The binder covers a patch of a monooxygenase from Chelatococcus reniformis made up of one face of a helix, the loop that follows it, the start of a strand and nearby loops. The patch offers charged side chains, small residues to pack against and exposed backbone groups. The binder is an antibody Fv. All structures and binding outcomes here are computed, and none has been tested by experiment.

Target sequence: MRKGQPMPVLLIVSYVPSEAQEAIAAADRRASAERINALDGFRWKFWVREAAAGTRGGVYLFDSLEAARAWGEPTRERLSAAGGREVTIRYLDFDEALSAVNHAPF

Starting design: VH: QVQLVQSGAEVKKPGSSVKVSCKSSGGSFDAGVFSWVRQAPGQGLDWMGGIIVSTDKTAYAQKFQGRVTISADIFSNTAYMELNSLTSEDTAVYFCARATKSNGYWHMAVWGQGTTVTVSS VL: QSALTQPPAVSGTPGQRVTISCSGSDSNIERATINWYQQFPGTAPKLLIYSNNKRPSVVPDRFSGSKSGTSASLAISGLQSEDEAEYYCAASDRNSIVFVFGGGTQLTVL

A model of the two together, with the target as the first chain:
Amino acid sequence: MRKGQPMPVLLIVSYVPSEAQEAIAAADRRASAERINALDGFRWKFWVREAAAGTRGGVYLFDSLEAARAWGEPTRERLSAAGGREVTIRYLDFDEALSAVNHAPF
Amino acid sequence: QVQLVQSGAEVKKPGSSVKVSCKSSGGSFDAGVFSWVRQAPGQGLDWMGGIIVSTDKTAYAQKFQGRVTISADIFSNTAYMELNSLTSEDTAVYFCARATKSNGYWHMAVWGQGTTVTVSS
Amino acid sequence: QSALTQPPAVSGTPGQRVTISCSGSDSNIERATINWYQQFPGTAPKLLIYSNNKRPSVVPDRFSGSKSGTSASLAISGLQSEDEAEYYCAASDRNSIVFVFGGGTQLTVL
Repeated sequence: MRKGQPMPVLLIVSYVPSEAQEAIAAADRRASAERINALDGFRWKFWVREAAAGTRGGVYLFDSLEAARAWGEPTRERLSAAGGREVTIRYLDFDEALSAVNHAPF
Repeated sequence: QVQLVQSGAEVKKPGSSVKVSCKSSGGSFDAGVFSWVRQAPGQGLDWMGGIIVSTDKTAYAQKFQGRVTISADIFSNTAYMELNSLTSEDTAVYFCARATKSNGYWHMAVWGQGTTVTVSS
Repeated sequence: QSALTQPPAVSGTPGQRVTISCSGSDSNIERATINWYQQFPGTAPKLLIYSNNKRPSVVPDRFSGSKSGTSASLAISGLQSEDEAEYYCAASDRNSIVFVFGGGTQLTVL
């Protein structure tokens, strides 16, 4: 029986950064990381990149799909407007029971 | 790394107001979450309220609702707590603290030195 | 809002293990995380434990926290005279900047 609680959701963001995006200072990235803590429903984020593909991105955990979309959809637009290419946003459910066996943080 | 320095001690008369400042250095102020906690002489810690600087959203403990105003100024990197309609029961040390989030839960990671407010006639 | 209950005082001798309890009503502590703060006389509180059992790197590993149901505990092993202080538990709910403190426990090292 459901308890009425939303299921937590992974938000996965990937994009090819523009020159301006790649040039963002470390201090400004740190400030952005600190602001993300205040997002409603936010739990954690891995800041990721793939050197071979030339991409940057993030793997976020949110309390719900609603919370993930409230950040993810505006982020899609913001990254594209700043010159980011091949911007992908995915919202993934995950198997809590199996993930807990491996002690995944959620 | 993050440091919080509060304004100096204050002596106030009943019925007046006090505004305590908490200047933050190290880290990004506009990304900060700040709490105010007071401690009356010989008493425990009493959470008063807090603010999310980036959204300007506040929350207040019910016993202070209507008397306390918490604010932040991004130009001076300073959080403020103003308490109105003071009585002798408001004599206490007032602390600010910066919170951080771990797996969706906040905790008060860094504390200011405290500001003593004495309310006497 | 629900209060958190701590014993007002505990004592121990150097080298011993002491525990300080923190309990609340069913729903408020069960779903919350518990943090622990240490306060010496005349000073600000200092974070000891967050997220029930996690310790900041600057805090010695003889301090540990645990939580089960509606009860949480701070344990101090290898007790030292410098551990004499007031200890507070605090609860926070997910995505809430609201905190609730326990009444505090004075630890005396005999």

Heavy-chain residues carry the prefix H:, light-chain residues carry L:, and target residues have no prefix. Numbering runs sequentially along each chain and follows no antibody scheme.

At the start, the heavy chain holds the helix. H:S28 and H:R98 engage E34, H:D30 pairs with R35, and H:K101 and H:W106 lie around N37. The light chain meets G41, R43 and D63 through L:R94 and L:N95. Each variant is compared with the parent sequence, meaning the best design so far.

## Variant 1

What does H:G104Y + L:R94Q + L:N95F do to binding? The variant ranks far worse, and the parent sequence stays.

In the parent sequence, H:G104 of CDR-H3 only grazes F42 and R43. In CDR-L3, L:R94 forms a salt bridge with D63, and L:N95 hydrogen-bonds to the same aspartate. The variant yields no reliable model of the complex. Losing polar partners for D63 while adding aromatic bulk could be the trouble, but no single edit can be blamed.

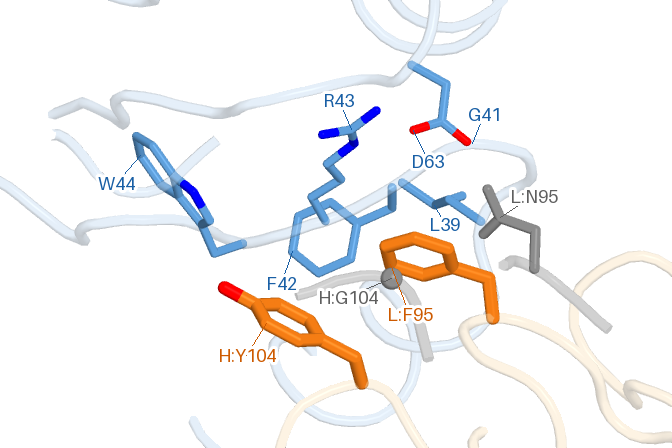
L:N95F and H:G104Y near G41, F42, R43 and D63, with old side chains in gray, new ones in orange and target residues in blue. Throughout, dashed lines are the polar contacts of just the one model drawn; only those that persist from model to model count as bonds in the text.

## Variant 2

How does H:A31F + H:W106F + L:S92N fare? Predicted affinity falls sharply, so the edits are dropped.

H:A31 of CDR-H1 rests against E34 and R35, H:W106 lies on N37 and A38, and L:S92 makes no lasting contact. The variant cannot be placed on the target with confidence. Phenylalanine may be too large for the alanine's space and too small to replace tryptophan, though these effects are not separated here.

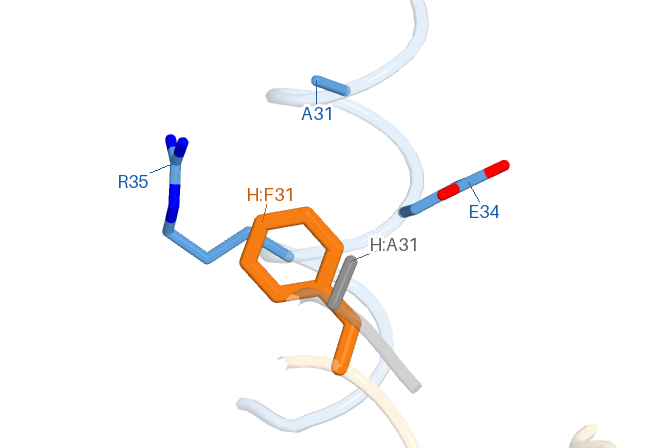
H:A31F beside target residues A31, E34 and R35.

## Variant 3

What follows from H:D30E + H:R98Y + H:N103I? Computed binding goes down steeply, and the parent sequence is kept.

H:D30 and H:R98 form salt bridges with R35 and E34, while H:N103 just brushes R43, W44 and F106. Glutamate keeps the charge at H:30 but lengthens its reach, and tyrosine removes the charge at H:98. Disturbed charge pairing on the helix is a plausible cause, although no dependable pose emerges to check it.

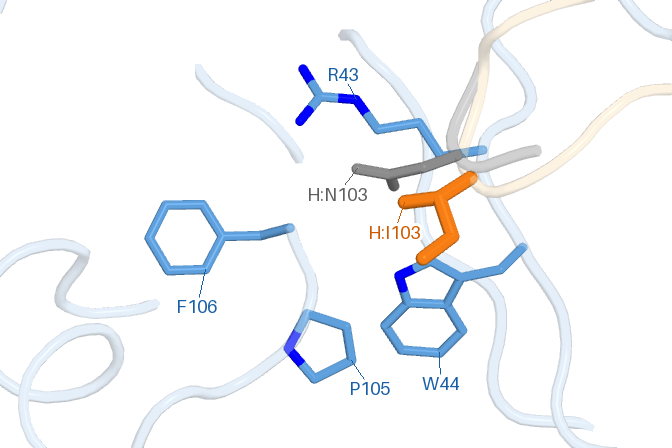
H:N103I near R43, W44, P105 and F106 of the target.

## Variant 4

Does H:T100D, in CDR-H3, change the ranking? It ranks better and becomes the parent sequence.

Threonine and aspartate alike make only glancing contact with N37. The new interaction appears elsewhere, as a hydrogen bond from L:N95 to the backbone of F42. The aspartate may subtly alter how the loops sit, but its own contacts do not explain the gain.

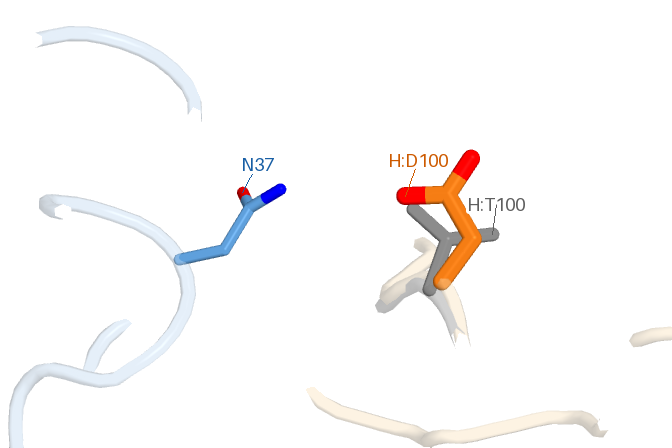
H:T100D next to N37.

## Variant 5

What happens with L:N95Q, in CDR-L3? The variant is predicted to bind more tightly, and the edit is carried forward.

The asparagine sits against G41 and hydrogen-bonds to D63 and the F42 backbone. Glutamine keeps all of this, adds a hydrogen bond to the G41 backbone and also packs against D63. Its extra methylene probably lets the same amide group reach further along the target's loop.

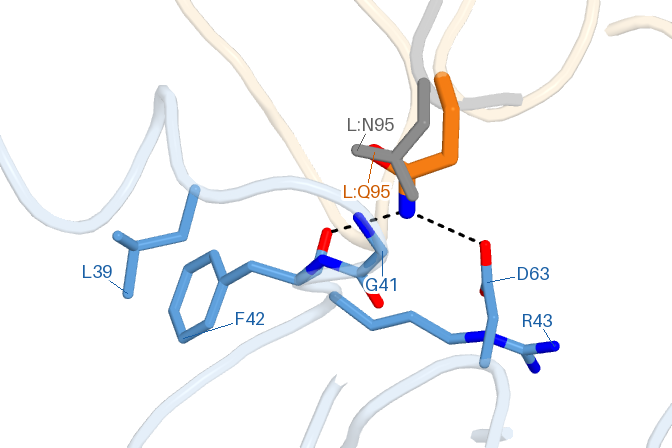
L:N95Q among L39, G41, F42, R43 and D63.

## Variant 6

What is the effect of H:N103P, in CDR-H3? Predicted affinity drops a long way, and the edit is discarded.

In the current parent sequence, the backbone of H:N103 hydrogen-bonds to the backbone of R43. Proline rests against W44 and loses that bond. Hydrogen bonds from H:S28 to E34 and from H:K101 to the L39 backbone also disappear. Proline has no backbone NH and restricts the loop's shape, which may explain why the disturbance spreads.

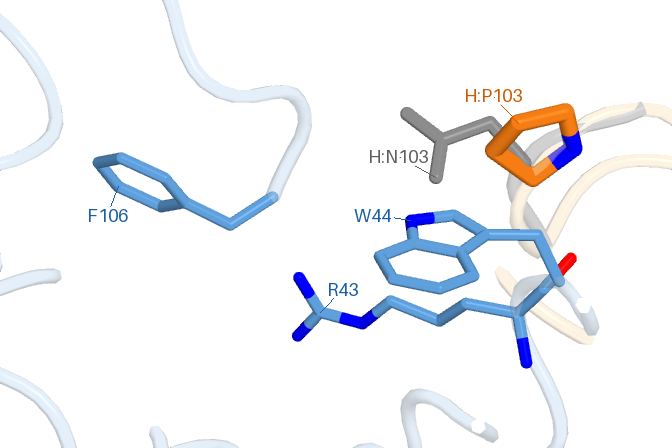
H:N103P near R43, W44 and F106 of the target.

## Variant 7

How does L:R94N, in CDR-L3, compare? It ranks about the same, so the parent sequence stands.

By now L:R94 has no salt bridge with D63, and it lies against R43, positive charge beside positive charge. Asparagine removes that pairing, hydrogen-bonds to R2 and D63, and packs against R2. However, L:Q95 loses its packing on D63, so the gains and losses may cancel.

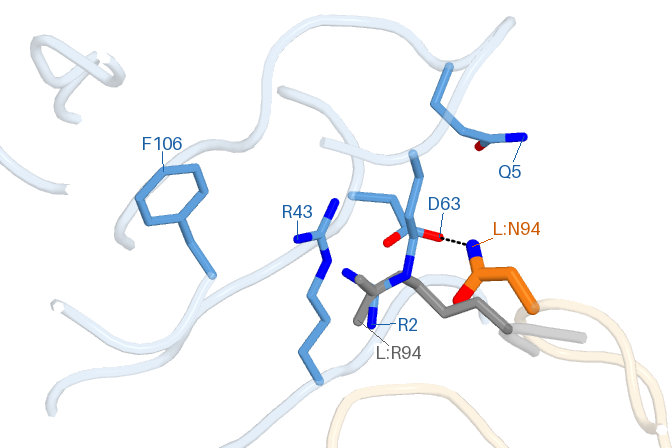
L:R94N with target residues R2, Q5, R43 and D63.

## Variant 8

What does H:N103Y do? This variant is predicted to bind more weakly and is set aside.

The tyrosine lies against W44 and P105, but the backbone hydrogen bond with R43 is gone. As with proline, the new packing seems a poor trade for that bond. Fitting the ring against the target may pull the loop out of line with the strand.

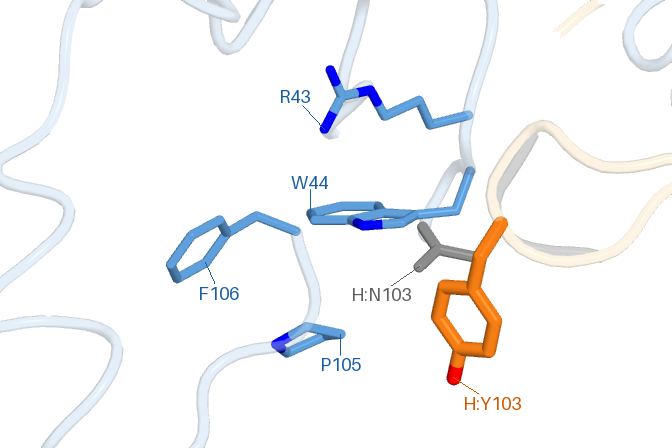
H:N103Y beside R43, W44 and P105.

## Variant 9

What does H:W106F do on its own? Computed binding goes down, and the tryptophan stays.

The indole of H:W106 covers N37 and A38 at the end of the helix, whereas phenylalanine keeps no consistent contact with the target. The smaller ring apparently cannot span the gap. This edit may therefore account for part of the loss in variant 2.

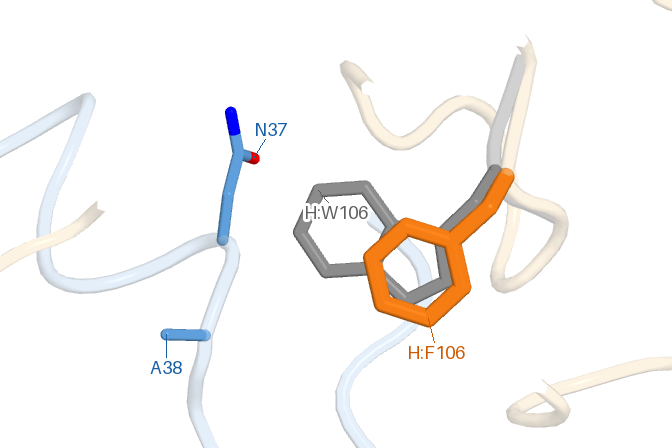
H:W106F near N37 and A38.

## Variant 10

Where does H:K101F + H:S102Q + H:W106F rank? It ranks far worse, leaving the parent sequence unchanged.

H:K101 packs against N37 and hydrogen-bonds to the backbones of N37, L39 and F42. H:S102 scarcely meets R43, and H:W106 covers N37 and A38. No trustworthy pose is found for the variant. The loss exceeds that of H:W106F alone, suggesting that the other edits add to it. Phenylalanine's inability to make the lysine's hydrogen bonds is one likely contributor.

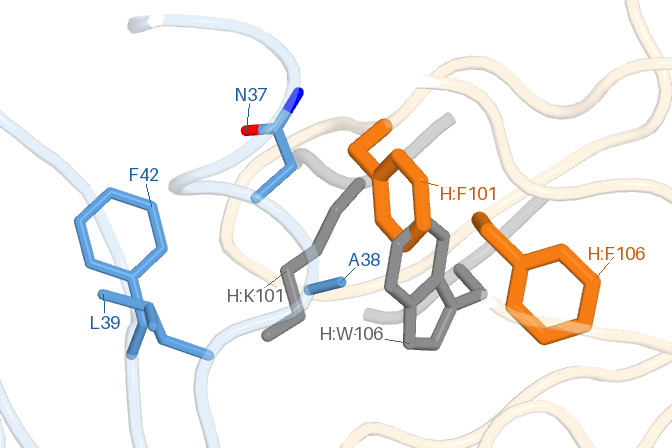
H:K101F and H:W106F around N37, A38, L39 and F42.

## Variant 11

Does L:R31Q, in CDR-L1, make a difference? Predicted affinity is essentially unchanged, and the edit is not adopted.

Neither arginine nor glutamine holds a stable contact with the target here. In this setting, removing the positive charge seems to neither break nor create anything useful.

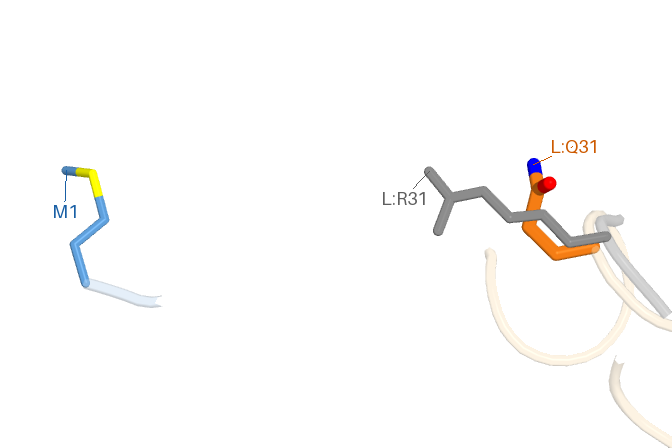
L:R31Q with M1 of the target.

## Variant 12

How does H:N103R perform? It ranks roughly level with the parent sequence, which is retained.

Arginine preserves the backbone hydrogen bond with R43. Elsewhere, L:R31 comes close to the like-charged R2, with no evident net cost. Among the single edits at H:103, the one that keeps the backbone bond holds its rank and those that lose it fall. The main chain thus appears to matter more than side-chain size.

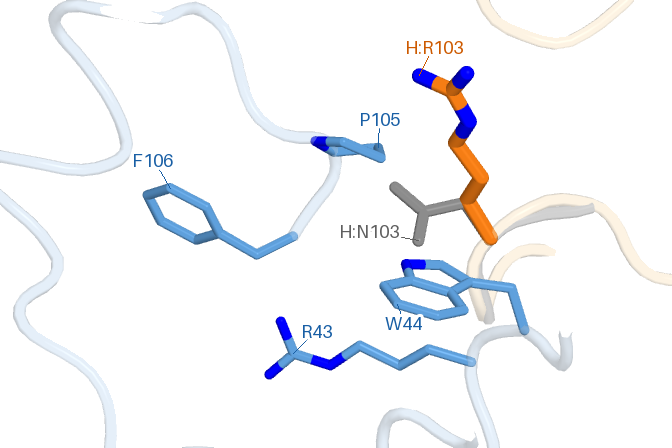
H:N103R near R43, W44, P105 and F106 of the target.

## Variant 13

What comes of H:S54W + L:R31Q + L:R94N? Predicted affinity rises, and all three edits enter the parent sequence.

In CDR-H2, H:S54 hardly reaches A38, while the tryptophan packs against R35, whose long, flat-ended side chain suits an aromatic partner. L:Q31, unlike the arginine it replaces, rests on K3 and hydrogen-bonds to its backbone. L:N94 trades the like-charge contact with R43 for packing on R2 and hydrogen bonds to R2, Q5 and D63. R2 also gains a hydrogen bond from the backbone of H:N103 and packing from H:Y105.

Removing both arginines may let the target's positively charged N-terminal segment settle against the antibody. Each light-chain edit is neutral alone, but neither their pairing nor H:S54W is tested separately, so the credit belongs to the combination.

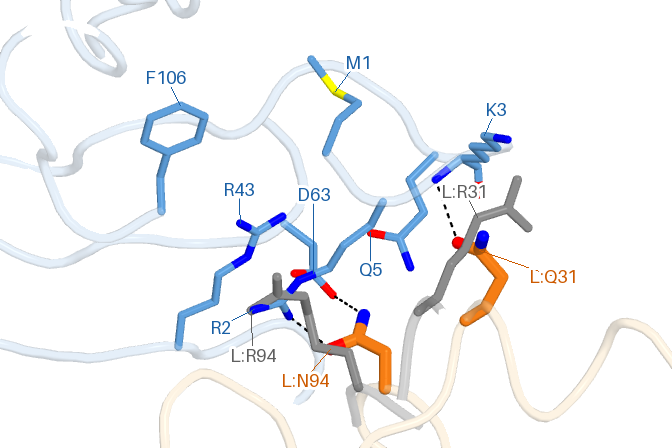
L:R94N and L:R31Q with R2, K3, Q5, R43 and D63.

## Variant 14

What is the result of H:K101L, in CDR-H3? Computed binding goes down sharply, so lysine is kept.

Backbone carbonyls at the end of a helix often lack partners, and the ammonium group of H:K101 is well suited to those of N37, L39 and neighboring F42. Leucine has no side-chain hydrogen-bond donor, and the variant has no convincing pose. This single edit points to the lysine as an anchor, consistent with variant 10.

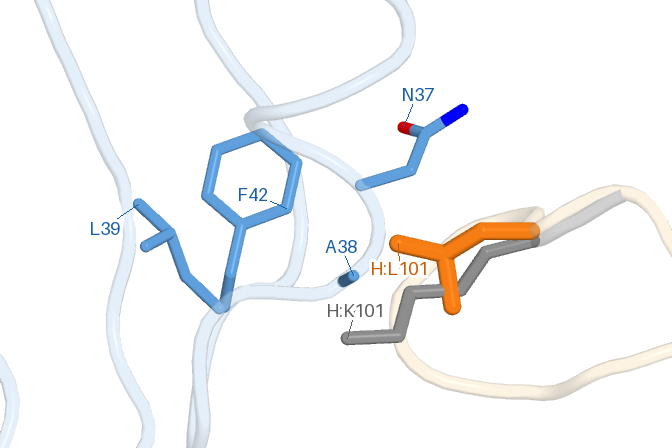
H:K101L laid onto the earlier design's pose, near N37, A38, L39 and F42.

## Variant 15

How does H:A31G + H:N103D + H:G104N turn out? The variant is predicted to bind much more weakly, and the parent sequence remains.

Glycine removes the methyl group with which H:A31 meets E34 and R35. Aspartate adds a charge at H:N103, whose backbone now bonds to R2. Asparagine adds bulk at H:G104, which lightly touches R2, F42 and R43. Lost packing or an altered CDR-H3 shape could be responsible, but the complex is too uncertain to tell.

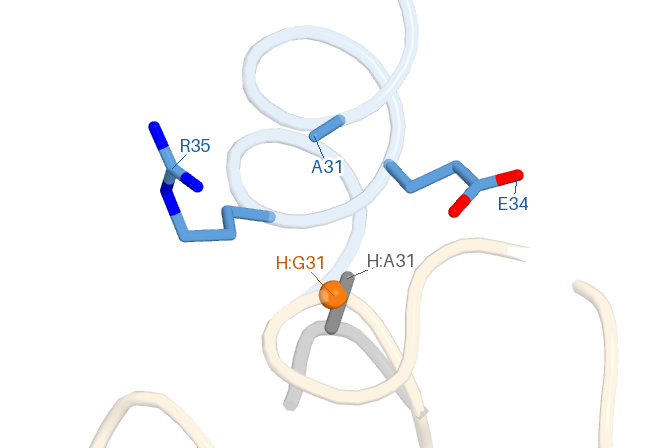
H:A31G beside target residues A31, E34 and R35.

## The resulting design

The best design overall is variant 13, which carries H:S54W + H:T100D + L:R31Q + L:R94N + L:N95Q. It ranks far better than the starting design, and its interface is modeled with confidence. In that model, H:D100 also hydrogen-bonds to N37.

Final design: VH: QVQLVQSGAEVKKPGSSVKVSCKSSGGSFDAGVFSWVRQAPGQGLDWMGGIIVWTDKTAYAQKFQGRVTISADIFSNTAYMELNSLTSEDTAVYFCARADKSNGYWHMAVWGQGTTVTVSS VL: QSALTQPPAVSGTPGQRVTISCSGSDSNIEQATINWYQQFPGTAPKLLIYSNNKRPSVVPDRFSGSKSGTSASLAISGLQSEDEAEYYCAASDNQSIVFVFGGGTQLTVL

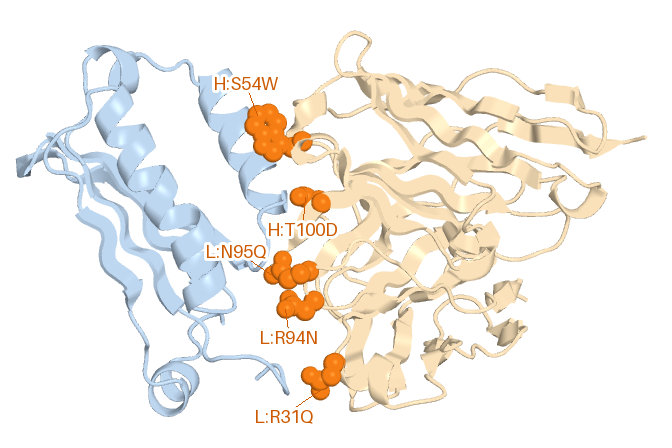
The whole final complex, with the target in pale blue, the binder in pale orange and side chains that differ from the start as orange spheres.

## What this target wants

At the end of the helix, the predictions favor lysine at H:101 to bond with the backbones of N37, L39 and F42, tryptophan at H:106 to cover N37 and A38, and aspartate at H:100. Along the helix, the best model pairs H:R98 and H:S28 with E34, pairs H:D30 with R35, and packs H:A31 and H:W54 against the surface. These residues are not tested individually.

On the light chain, the predictions favor neutral amides. Glutamine at L:95 reaches G41, F42 and D63. Asparagine at L:94 and glutamine at L:31 engage R2, K3 and Q5, though their predicted benefit appears only in combination with H:S54W. H:103 needs a residue that leaves its backbone able to bond with the target, as asparagine and arginine do.

The predictions argue against hydrophobic replacements for H:K101, phenylalanine at H:106, and proline or tyrosine at H:103. Edits to H:D30, H:A31, H:R98 and H:G104 call for caution, since they occur only in combinations that rank far worse.